Scientist: The target is the bacterial UPF0301 protein A3H39_15625: MEREKPQKVERGMFLVATPQLTDPNFRQTVVLICEHGSGGSLGLVVNRRTDQHITEVLPKATGLHEKAGFVYTGGPVQKSSLLILHRLGWEVPESRSIFDGVCLGGDLDFLEDAFPPDEGEGLVRVYMGYAGWAPGQLQVELSSGSWLVLPAQMKMVFARDPLQVWPTILRAQGGAYALYATMPPDPSLN

The starting minibinder is: QEKLTSEEALEILKEFAKELEKRGLKAKIIQNKKGNLWLFVEGNPVIFVSKGKVYKRFSLEELKRQ

In silico complex, binder last:
């Protein structure tokens, strides 16, 4: 029987929380790895939307208000910091490619102007905070079975319904993972 | 580098559109009230001009090679 090959963590991979991961910051999350190297890792939780609209956190960035919508929680580190993912497709100044045309950051003035007519919904997401791992820390969490590592999917990063992201990814894996997909977000909240 | 005027940028896009139409592709130019320009090819925006600079949208294959 062939063992399931562990995927290596690298930029452009998802970390998908397994049920063993009970930390409230990461339970039932999908994290996009944006940086990974000898200095550790940086990621963004892509499936936790907040009730805060972009107008509350970037009131002067009027060009983003109808494009970004509600802000997402990217993780517990530096919760006052804003990070932006986009799939605009232009060479955006100060932007860095993560995977398949999905990019992190960019000059804010440029981003406000760069939405083509009739396109804008689903091209950009704004995140408060991020997830960080010190060197070696993520490997310990992988060894404990906390995360499933998969190639990231653009559709999931920009999904319309973030609550469906985690169960959809797990269901696609089949087997035990499909059973995980049926778990409620919080057993105490019927 | 000197920036293009809105008029110069529009002329450049018109020339691109002519070339695309020679190749059988439908091209459309849209300008918003800020003076930003987009060239659409077969309904997809492929060029964006803002503040005198021209930006080309990467194809998916080009992005996968980087």
């Amino acid at each position: 029987m062939e063992r399931e090959k562990p995927q290596k963590v690298e930029r452009g991979m998802f970390l998908v929380a397994t049920p063993q991961l009970t930390d409230p910051n990461f339970r039932q999350t999908v994290v996009l790895i944006c940086e990974h190297g000898s200095g550790g890792s940086l990621g963004l939780v892509v499936n936790r939307r907040t009730d805060q609209h972009i107008t509350e956190v970037l009131p002067k960035a009027t060009g983003l208000h109808e494009k970004a919508g509600f802000v997402y929680t990217g993780g517990p580190v530096q919760k006052s910091s804003l990070l932006i993912l986009h799939r605009l497709g232009w060479e955006v100044p100060e932007s860095r490619s993560i995977f398949d045309g999905v990019c992190l950051g960019g000059d804010l003035d440029f981003l406000e102007d760069a939405f083509p007519p009739d396109e804008g919904e689903g091209l950009v997401r704004v995140y408060m905070g991020y997830a960080g791992w010190a060197p070696g820390q993520l490997q310990v969490e992988l060894s404990s079975g906390s995360w499933l590592v998969l190639p990231a999917q653009m559709k999931m990063v920009f999904a319309r319904d973030p609550l469906q992201v985690w169960p959809t990814i797990l269901r696609a894996q089949g087997g035990a993972y499909a059973l995980y997909a049926t778990m409620p977000p919080d057993p105490s909240l019927n | 580098q000197e920036k293009l005027t809105s008029e110069e940028a529009l002329e450049i896009l018109k020339e691109f559109a002519k070339e695309l139409e020679k190749r059988g592709l439908k091209a459309k130019i849209i300008q918003n009230k800020k003076g930003n320009l987009w060239l659409f090819v077969e309904g997809n925006p492929v060029i964006f001009v803002s503040k005198g600079k021209v930006y080309k949208r990467f194809s998916l294959e080009e992005l996968k090679r980087q």

All structures and binding effects here are computed, not measured.

Is the effect of leucine in place of the binder's Pro45, with isoleucine in place of Lys51, positive, negative or null?

Colleague: Negative, by prediction. Position 45 lies on strand 3 and position 51 in a loop. Neither sequence can be placed reliably on the target, so contacts can't explain the decline. The starting design stays as the parent sequence, the one each variant builds on.

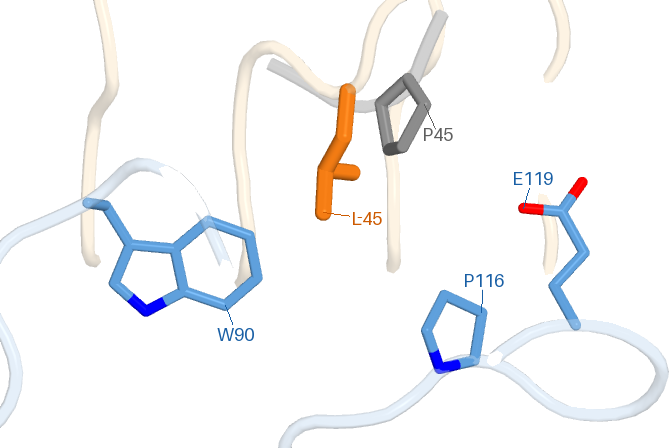
Leucine in place of binder Pro45 near target Trp90, Pro116 and Glu119, with the old side chain gray, the new one orange and target residues blue. Only one of the repeated predictions is pictured each time, with dashes for its possible hydrogen bonds; a bond that most other predictions lack is treated as absent in the text.

Scientist: Does asparagine in place of Leu63, in the binder's helix 2, improve binding?

Colleague: No, predicted binding is on a par. A hydrophobic side chain becomes polar, but where the binder sits remains uncertain. The mutation isn't kept.

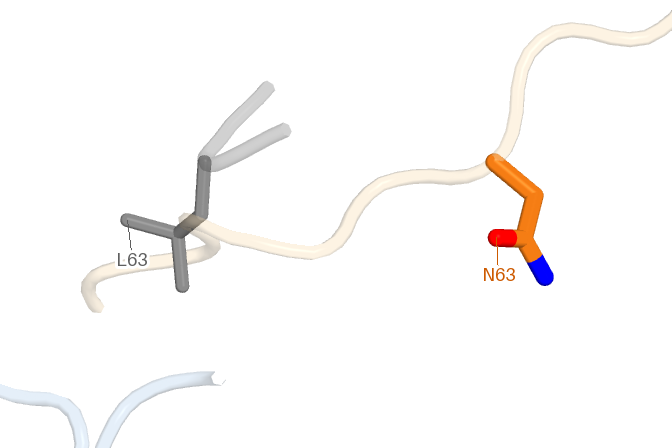
Asparagine in place of binder Leu63, with the old binder laid onto the new pose and no target residue close enough to draw.

Scientist: Does tryptophan in place of binder Phe40, with alanine in place of Lys64, strengthen or weaken the complex?

Colleague: It is predicted to do neither. Enlarging a ring on strand 2 and removing a charge from helix 2 still yields no clear binding mode, so the parent sequence stands.

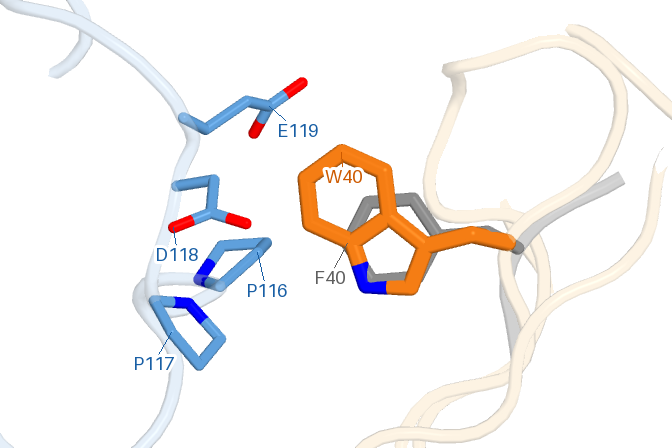
Tryptophan in place of binder Phe40, with target Pro116, Pro117, Asp118 and Glu119.

Scientist: What is the effect of arginine in place of Phe58, in the binder's helix 2?

Colleague: Positive for predicted affinity, and it is kept. The binder now has a well-defined position. Its Arg58 rests against target Glu91 and forms a backbone-to-backbone hydrogen bond with target Gly89. That bond doesn't require arginine, but a positive side chain plausibly suits the acidic neighbour better than phenylalanine does.

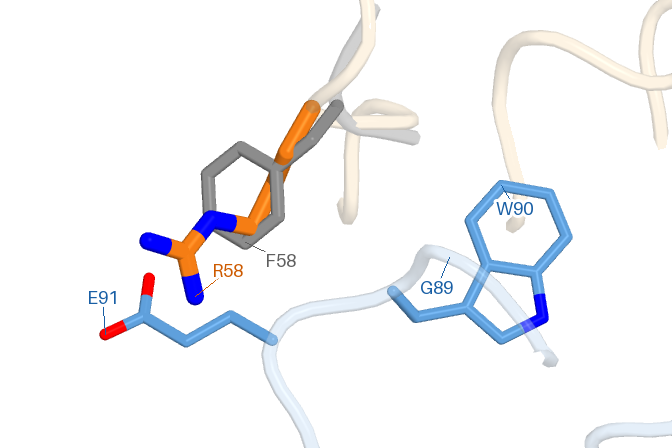
Arginine in place of binder Phe58, with target Gly89, Trp90 and Glu91.

Scientist: Does the binder improve with valine in place of Ile30, isoleucine in place of Trp38 and phenylalanine in place of Val46?

Colleague: No, predicted binding declines sharply, and the placement becomes unreliable. In the parent sequence, Trp38 on strand 2 covers target Trp90, Phe115, Pro116 and Pro117. Binder Ile30 on strand 1 meets target Pro117, while binder Val46 on strand 3 only grazes target Trp90. Losing the broad aromatic ring is a likely cost, though it isn't isolated. All three are dropped.

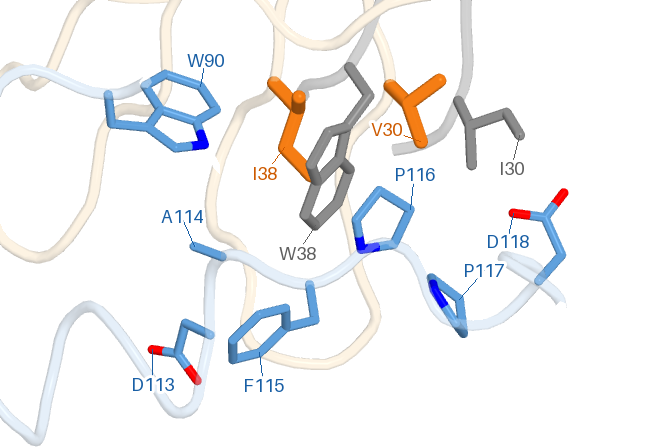
Isoleucine in place of binder Trp38 and valine in place of Ile30, with target Trp90 and Asp113 through Asp118.

Scientist: Does leucine in place of binder Ile30, with methionine in place of Phe48, strengthen or weaken the complex?

Colleague: It weakens the modelled complex, and neither is kept. Binder Phe48, on strand 3, lies against target Trp90, Phe110, Asp113 and Ala114. Both replacements remain hydrophobic, so shape may matter here or beside target Pro117, but the variant's position is too uncertain to say where.

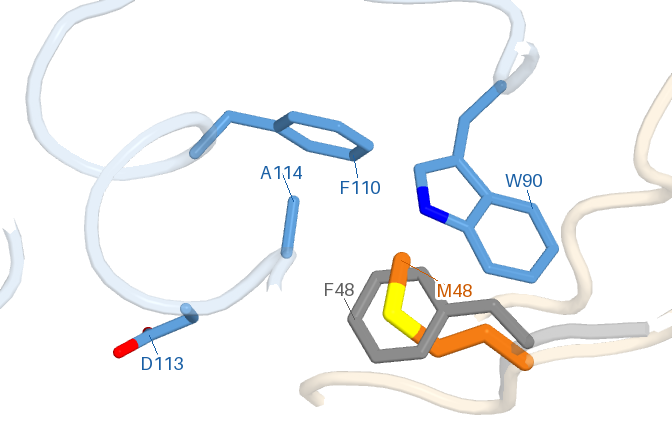
Methionine in place of binder Phe48, with target Trp90, Phe110, Asp113 and Ala114.

Scientist: Is threonine in place of binder Ile47, with glycine in place of Arg57, positive, negative or null for affinity?

Colleague: Negative, as computed, with no dependable placement, so both are discarded. The binder's loop residue Arg57 hydrogen-bonds to the target's Leu88 backbone, lies against its Gly89 and Trp90, and forms a salt bridge with its Glu119. Binder Ile47, on strand 3, just brushes target Trp90. Glycine removes the side chain and may loosen the loop, though threonine could contribute too.

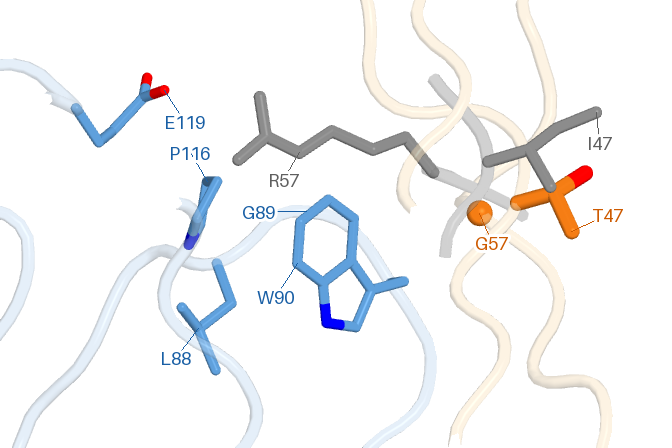
Glycine in place of binder Arg57 and threonine in place of Ile47, with target Leu88, Gly89, Trp90, Pro116 and Glu119.

Scientist: Does binding improve with phenylalanine in place of binder Trp38, arginine in place of Ser50 and asparagine in place of Arg57?

Colleague: Yes, predicted binding improves, and all three enter the parent sequence. Phe38 retains tryptophan's partners and adds target Ala114. On strand 3, where serine has no lasting contact, Arg50 reaches target Phe110 and forms a salt bridge with target Asp113. Asn57 gives up the bridge to target Glu119 but preserves the other loop contacts. Binder Phe40 also gains contact with target Pro116. A snugger ring and a new charge pair could both help, but the credit can't be divided.

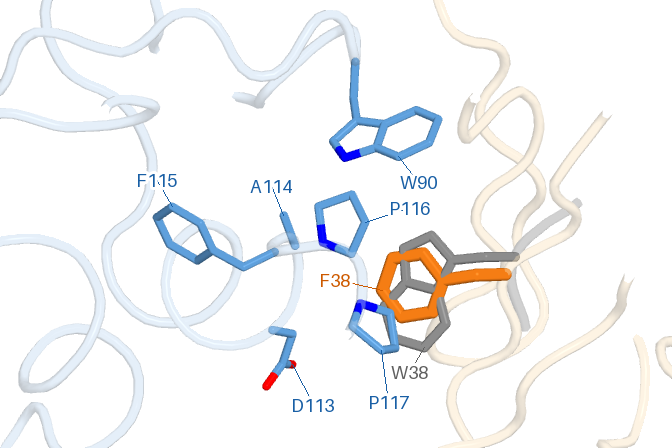
Phenylalanine in place of binder Trp38, with target Trp90 and Asp113 through Pro117.

Scientist: Is the complex stronger or weaker with threonine in place of binder Ile47, glutamate in place of Arg50 and methionine in place of Tyr55?

Colleague: Far weaker, by prediction, and none is kept. The variant has no trustworthy position. Glutamate would face target Asp113 with a like charge, probably turning attraction into repulsion. But the binder also loses the Tyr55 ring on strand 4, which meets target Trp90 and Phe110, and its lightly touching Ile47 turns polar.

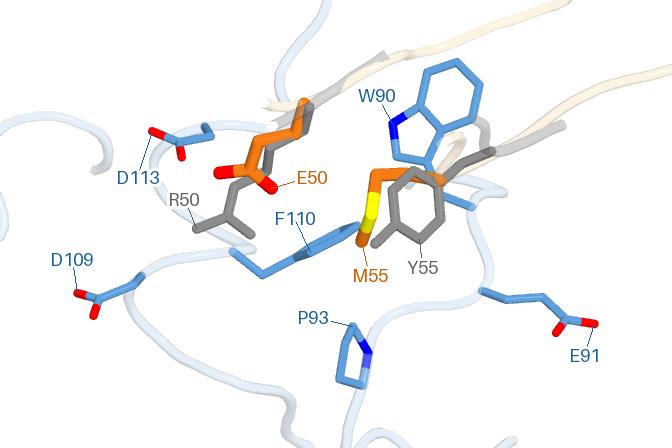
Glutamate in place of binder Arg50 and methionine in place of Tyr55, laid onto the parent sequence's pose, with target Trp90, Asp109, Phe110 and Asp113.

Scientist: What effect does tyrosine in place of binder Phe38 have?

Colleague: A negative one on predicted affinity, so phenylalanine stays. Tyrosine hydrogen-bonds to the target backbone at Asp113 and Phe115 and still covers Phe115 through Pro117, but loses target Trp90 and Ala114. Accommodating the hydroxyl seems to pull the ring away from more valuable nonpolar packing.

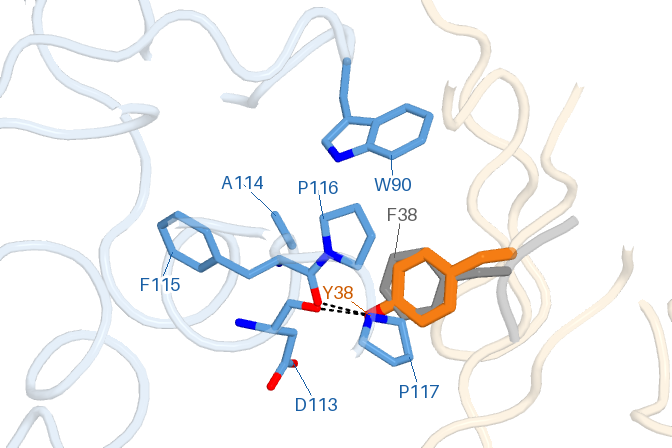
Tyrosine in place of binder Phe38, with target Trp90 and Asp113 through Pro117.

Scientist: Is binding improved by lysine in place of binder Pro45, aspartate in place of Arg50 and methionine in place of Tyr55?

Colleague: No, it is predicted to fall steeply, leaving no clear binding mode, and the parent sequence stands. Pro45 sits against target Trp90 and Pro116, a nonpolar setting that probably suits lysine poorly. An acid at binder position 50 again accompanies the loss of Tyr55, so their effects can't be separated.

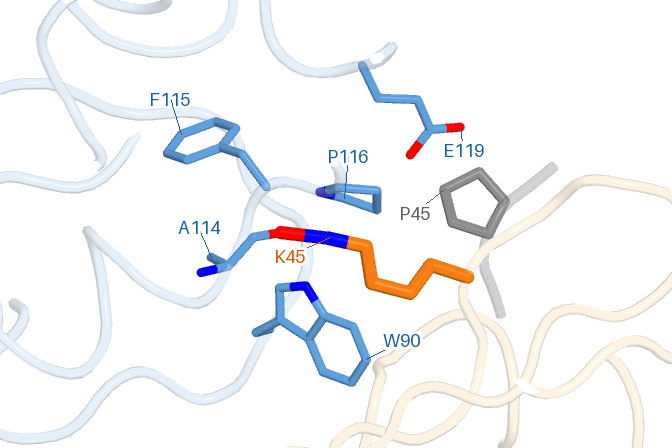
Lysine in place of binder Pro45, with target Trp90, Ala114, Phe115, Pro116 and Glu119.

Scientist: Does threonine in place of binder Asn57 strengthen or weaken the complex?

Colleague: It weakens the predicted complex and isn't kept. Threonine still touches target Gly89 and Trp90 but lacks the hydrogen bond to the target's Leu88 backbone. Arginine and asparagine both make that bond, so threonine may be too short.

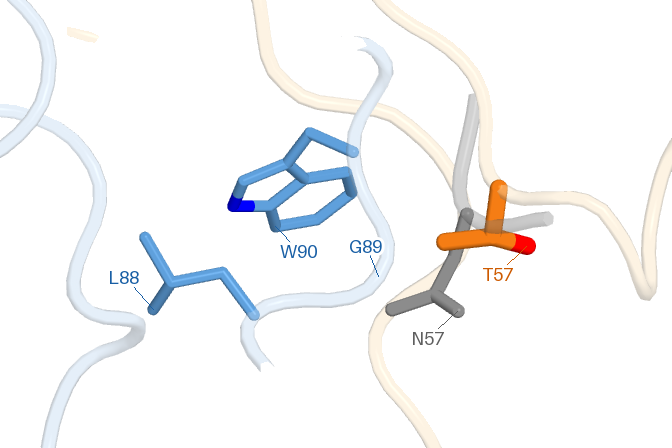
Threonine in place of binder Asn57, with target Leu88, Gly89 and Trp90.

Scientist: Is methionine in place of binder Phe48, on its own, positive, negative or null?

Colleague: Positive, as modelled, and it carries forward. Met48 keeps target Trp90, Phe110 and Ala114 while leaving Asp113. Binder Asn32 gains hydrogen bonds to the target backbone at Asp113 and Phe115, plus contact with Pro117. The flexible methionine may let the binder settle differently. That appears to outweigh losing binder Lys34's salt bridge to target Asp113 and binder Asn57's bond to target Leu88, so that bond isn't indispensable. The earlier decline with methionine may reflect the accompanying leucine or the different parent sequence.

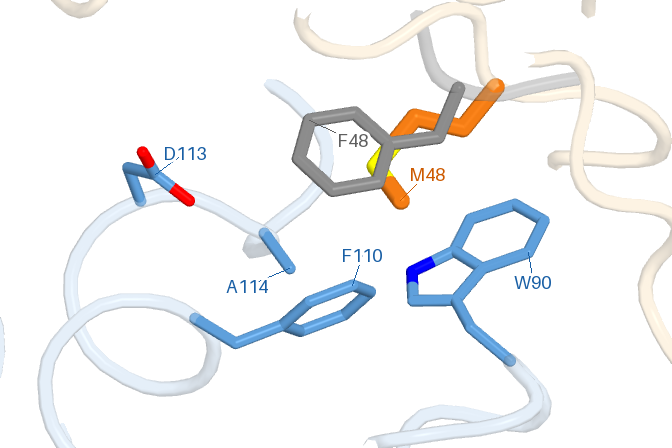
Methionine in place of binder Phe48, with target Trp90, Phe110, Asp113 and Ala114.

Scientist: Does binding improve with leucine in place of binder Ile30, glutamine in place of Arg50 and serine in place of Arg58?

Colleague: No, computed binding declines, and all three are dropped. Leu30 still meets target Pro117, and Ser58 keeps the backbone bond with target Gly89. Gln50 touches target Phe110 and Asp113 but, being neutral, loses the salt bridge, a plausible though unisolated cause. Elsewhere, binder Tyr55 leaves target Trp90, binder Lys33 pairs with target Glu66, and binder Asn57 regains its bond to target Leu88.

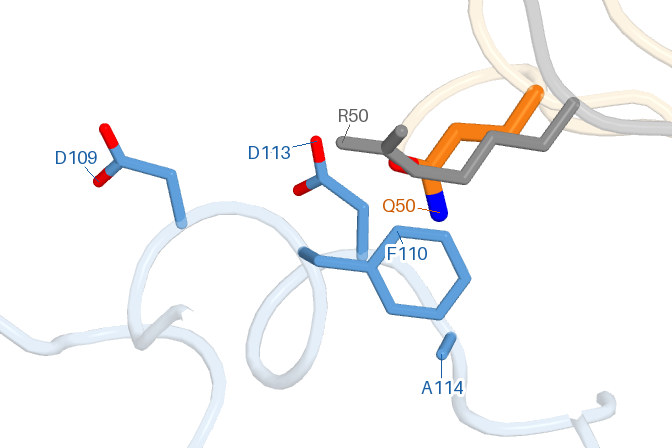
Glutamine in place of binder Arg50, with target Asp109, Phe110, Asp113 and Ala114.

Scientist: Does phenylalanine in place of binder Ile12, with serine in place of Asn32, strengthen or weaken the complex?

Colleague: It strengthens the modelled complex, and both are kept. Position 12, in helix 1, has no stable target contact before or after. Ser32, on strand 1, loses asparagine's bonds to the target backbone and only skims target Pro117. Meanwhile binder Asn57 recovers its bond to target Leu88, binder Arg58 gains target Asp100 and Gly101, and binder Tyr55 leaves target Trp90. The local contacts don't explain the gain, though a shift in the binder's seating might.

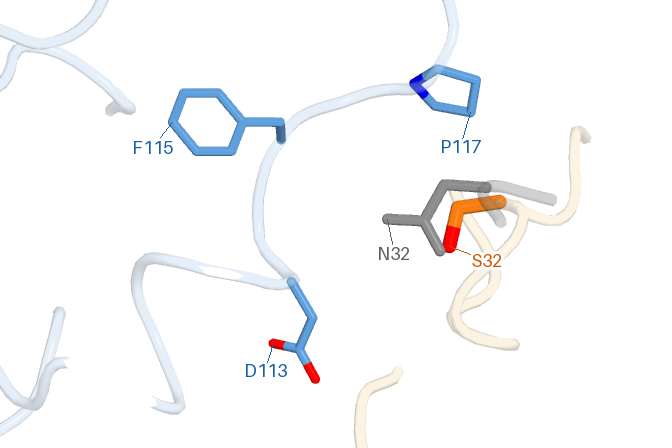
Serine in place of binder Asn32, with target Asp113, Phe115 and Pro117.

Scientist: What is the effect of glutamate in place of binder Phe38?

Colleague: Negative for predicted affinity, so it is discarded. Glutamate touches target Phe115 and hydrogen-bonds to its backbone, but abandons target Trp90, Ala114, Pro116 and Pro117. Neighbours rearrange too: binder Lys28 pairs with target Asp118, while binder Lys34 and Asn36 lose target Asp113. As with tyrosine, new polar bonds apparently fail to repay lost packing.

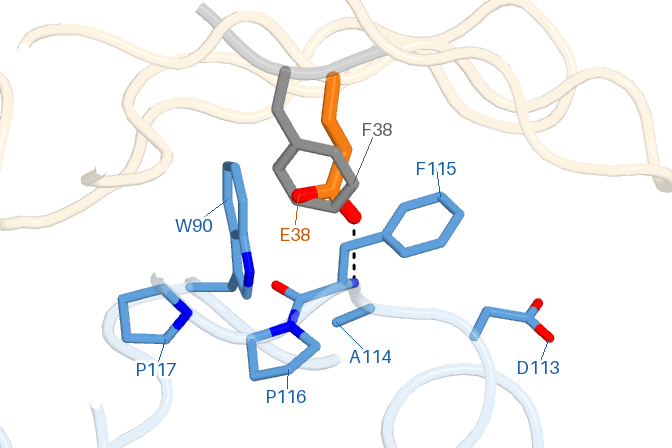
Glutamate in place of binder Phe38, with target Trp90 and Asp113 through Pro117.

Scientist: Which design is best overall?

Colleague: The binder carrying Phe12, Ser32, Phe38, Met48, Arg50, Asn57 and Arg58. It is predicted to bind far better than the start, with a confidently modelled interface. Its sequence is: QEKLTSEEALEFLKEFAKELEKRGLKAKIIQSKKGNLFLFVEGNPVIMVRKGKVYKNRSLEELKRQ

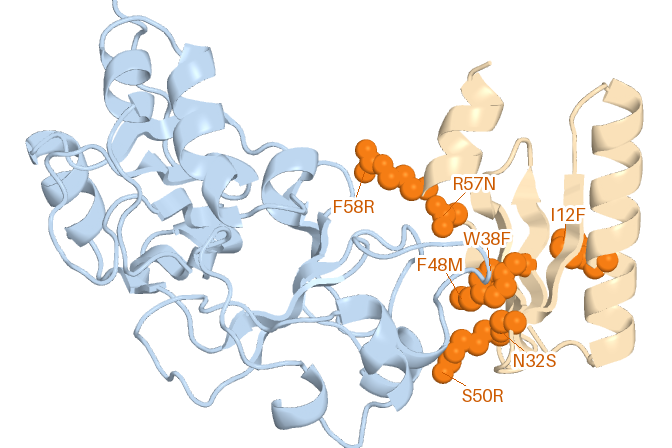
The whole final complex, with the target pale blue, the binder pale orange and side chains that differ from the start as orange spheres.

Scientist: So what does this target want from a binder?

Colleague: The predictions favor a nonpolar sheet face over target Trp90, Phe110 and Ala114 through Pro117. On the binder, that means phenylalanine at 38 and flexible methionine at 48, supported by Ile30, Phe40, Pro45 and Tyr55.

Around that face, they favor positive charges opposite the target's acids: binder Arg50 pairs with target Asp113, and binder Arg58 with target Asp100. The target's backbone also offers hydrogen bonds, at Asp113 for binder Asn36, at Leu88 for binder Asn57, and at Gly89 for the backbone of binder Arg58.

They argue against a hydroxyl or an acid at binder position 38, and threonine at 57. Less certainly, since these mutations come in combinations, they disfavor an acidic or neutral replacement for Arg50, lysine at 45, glycine at 57, leucine at 30, and losing the ring at 55.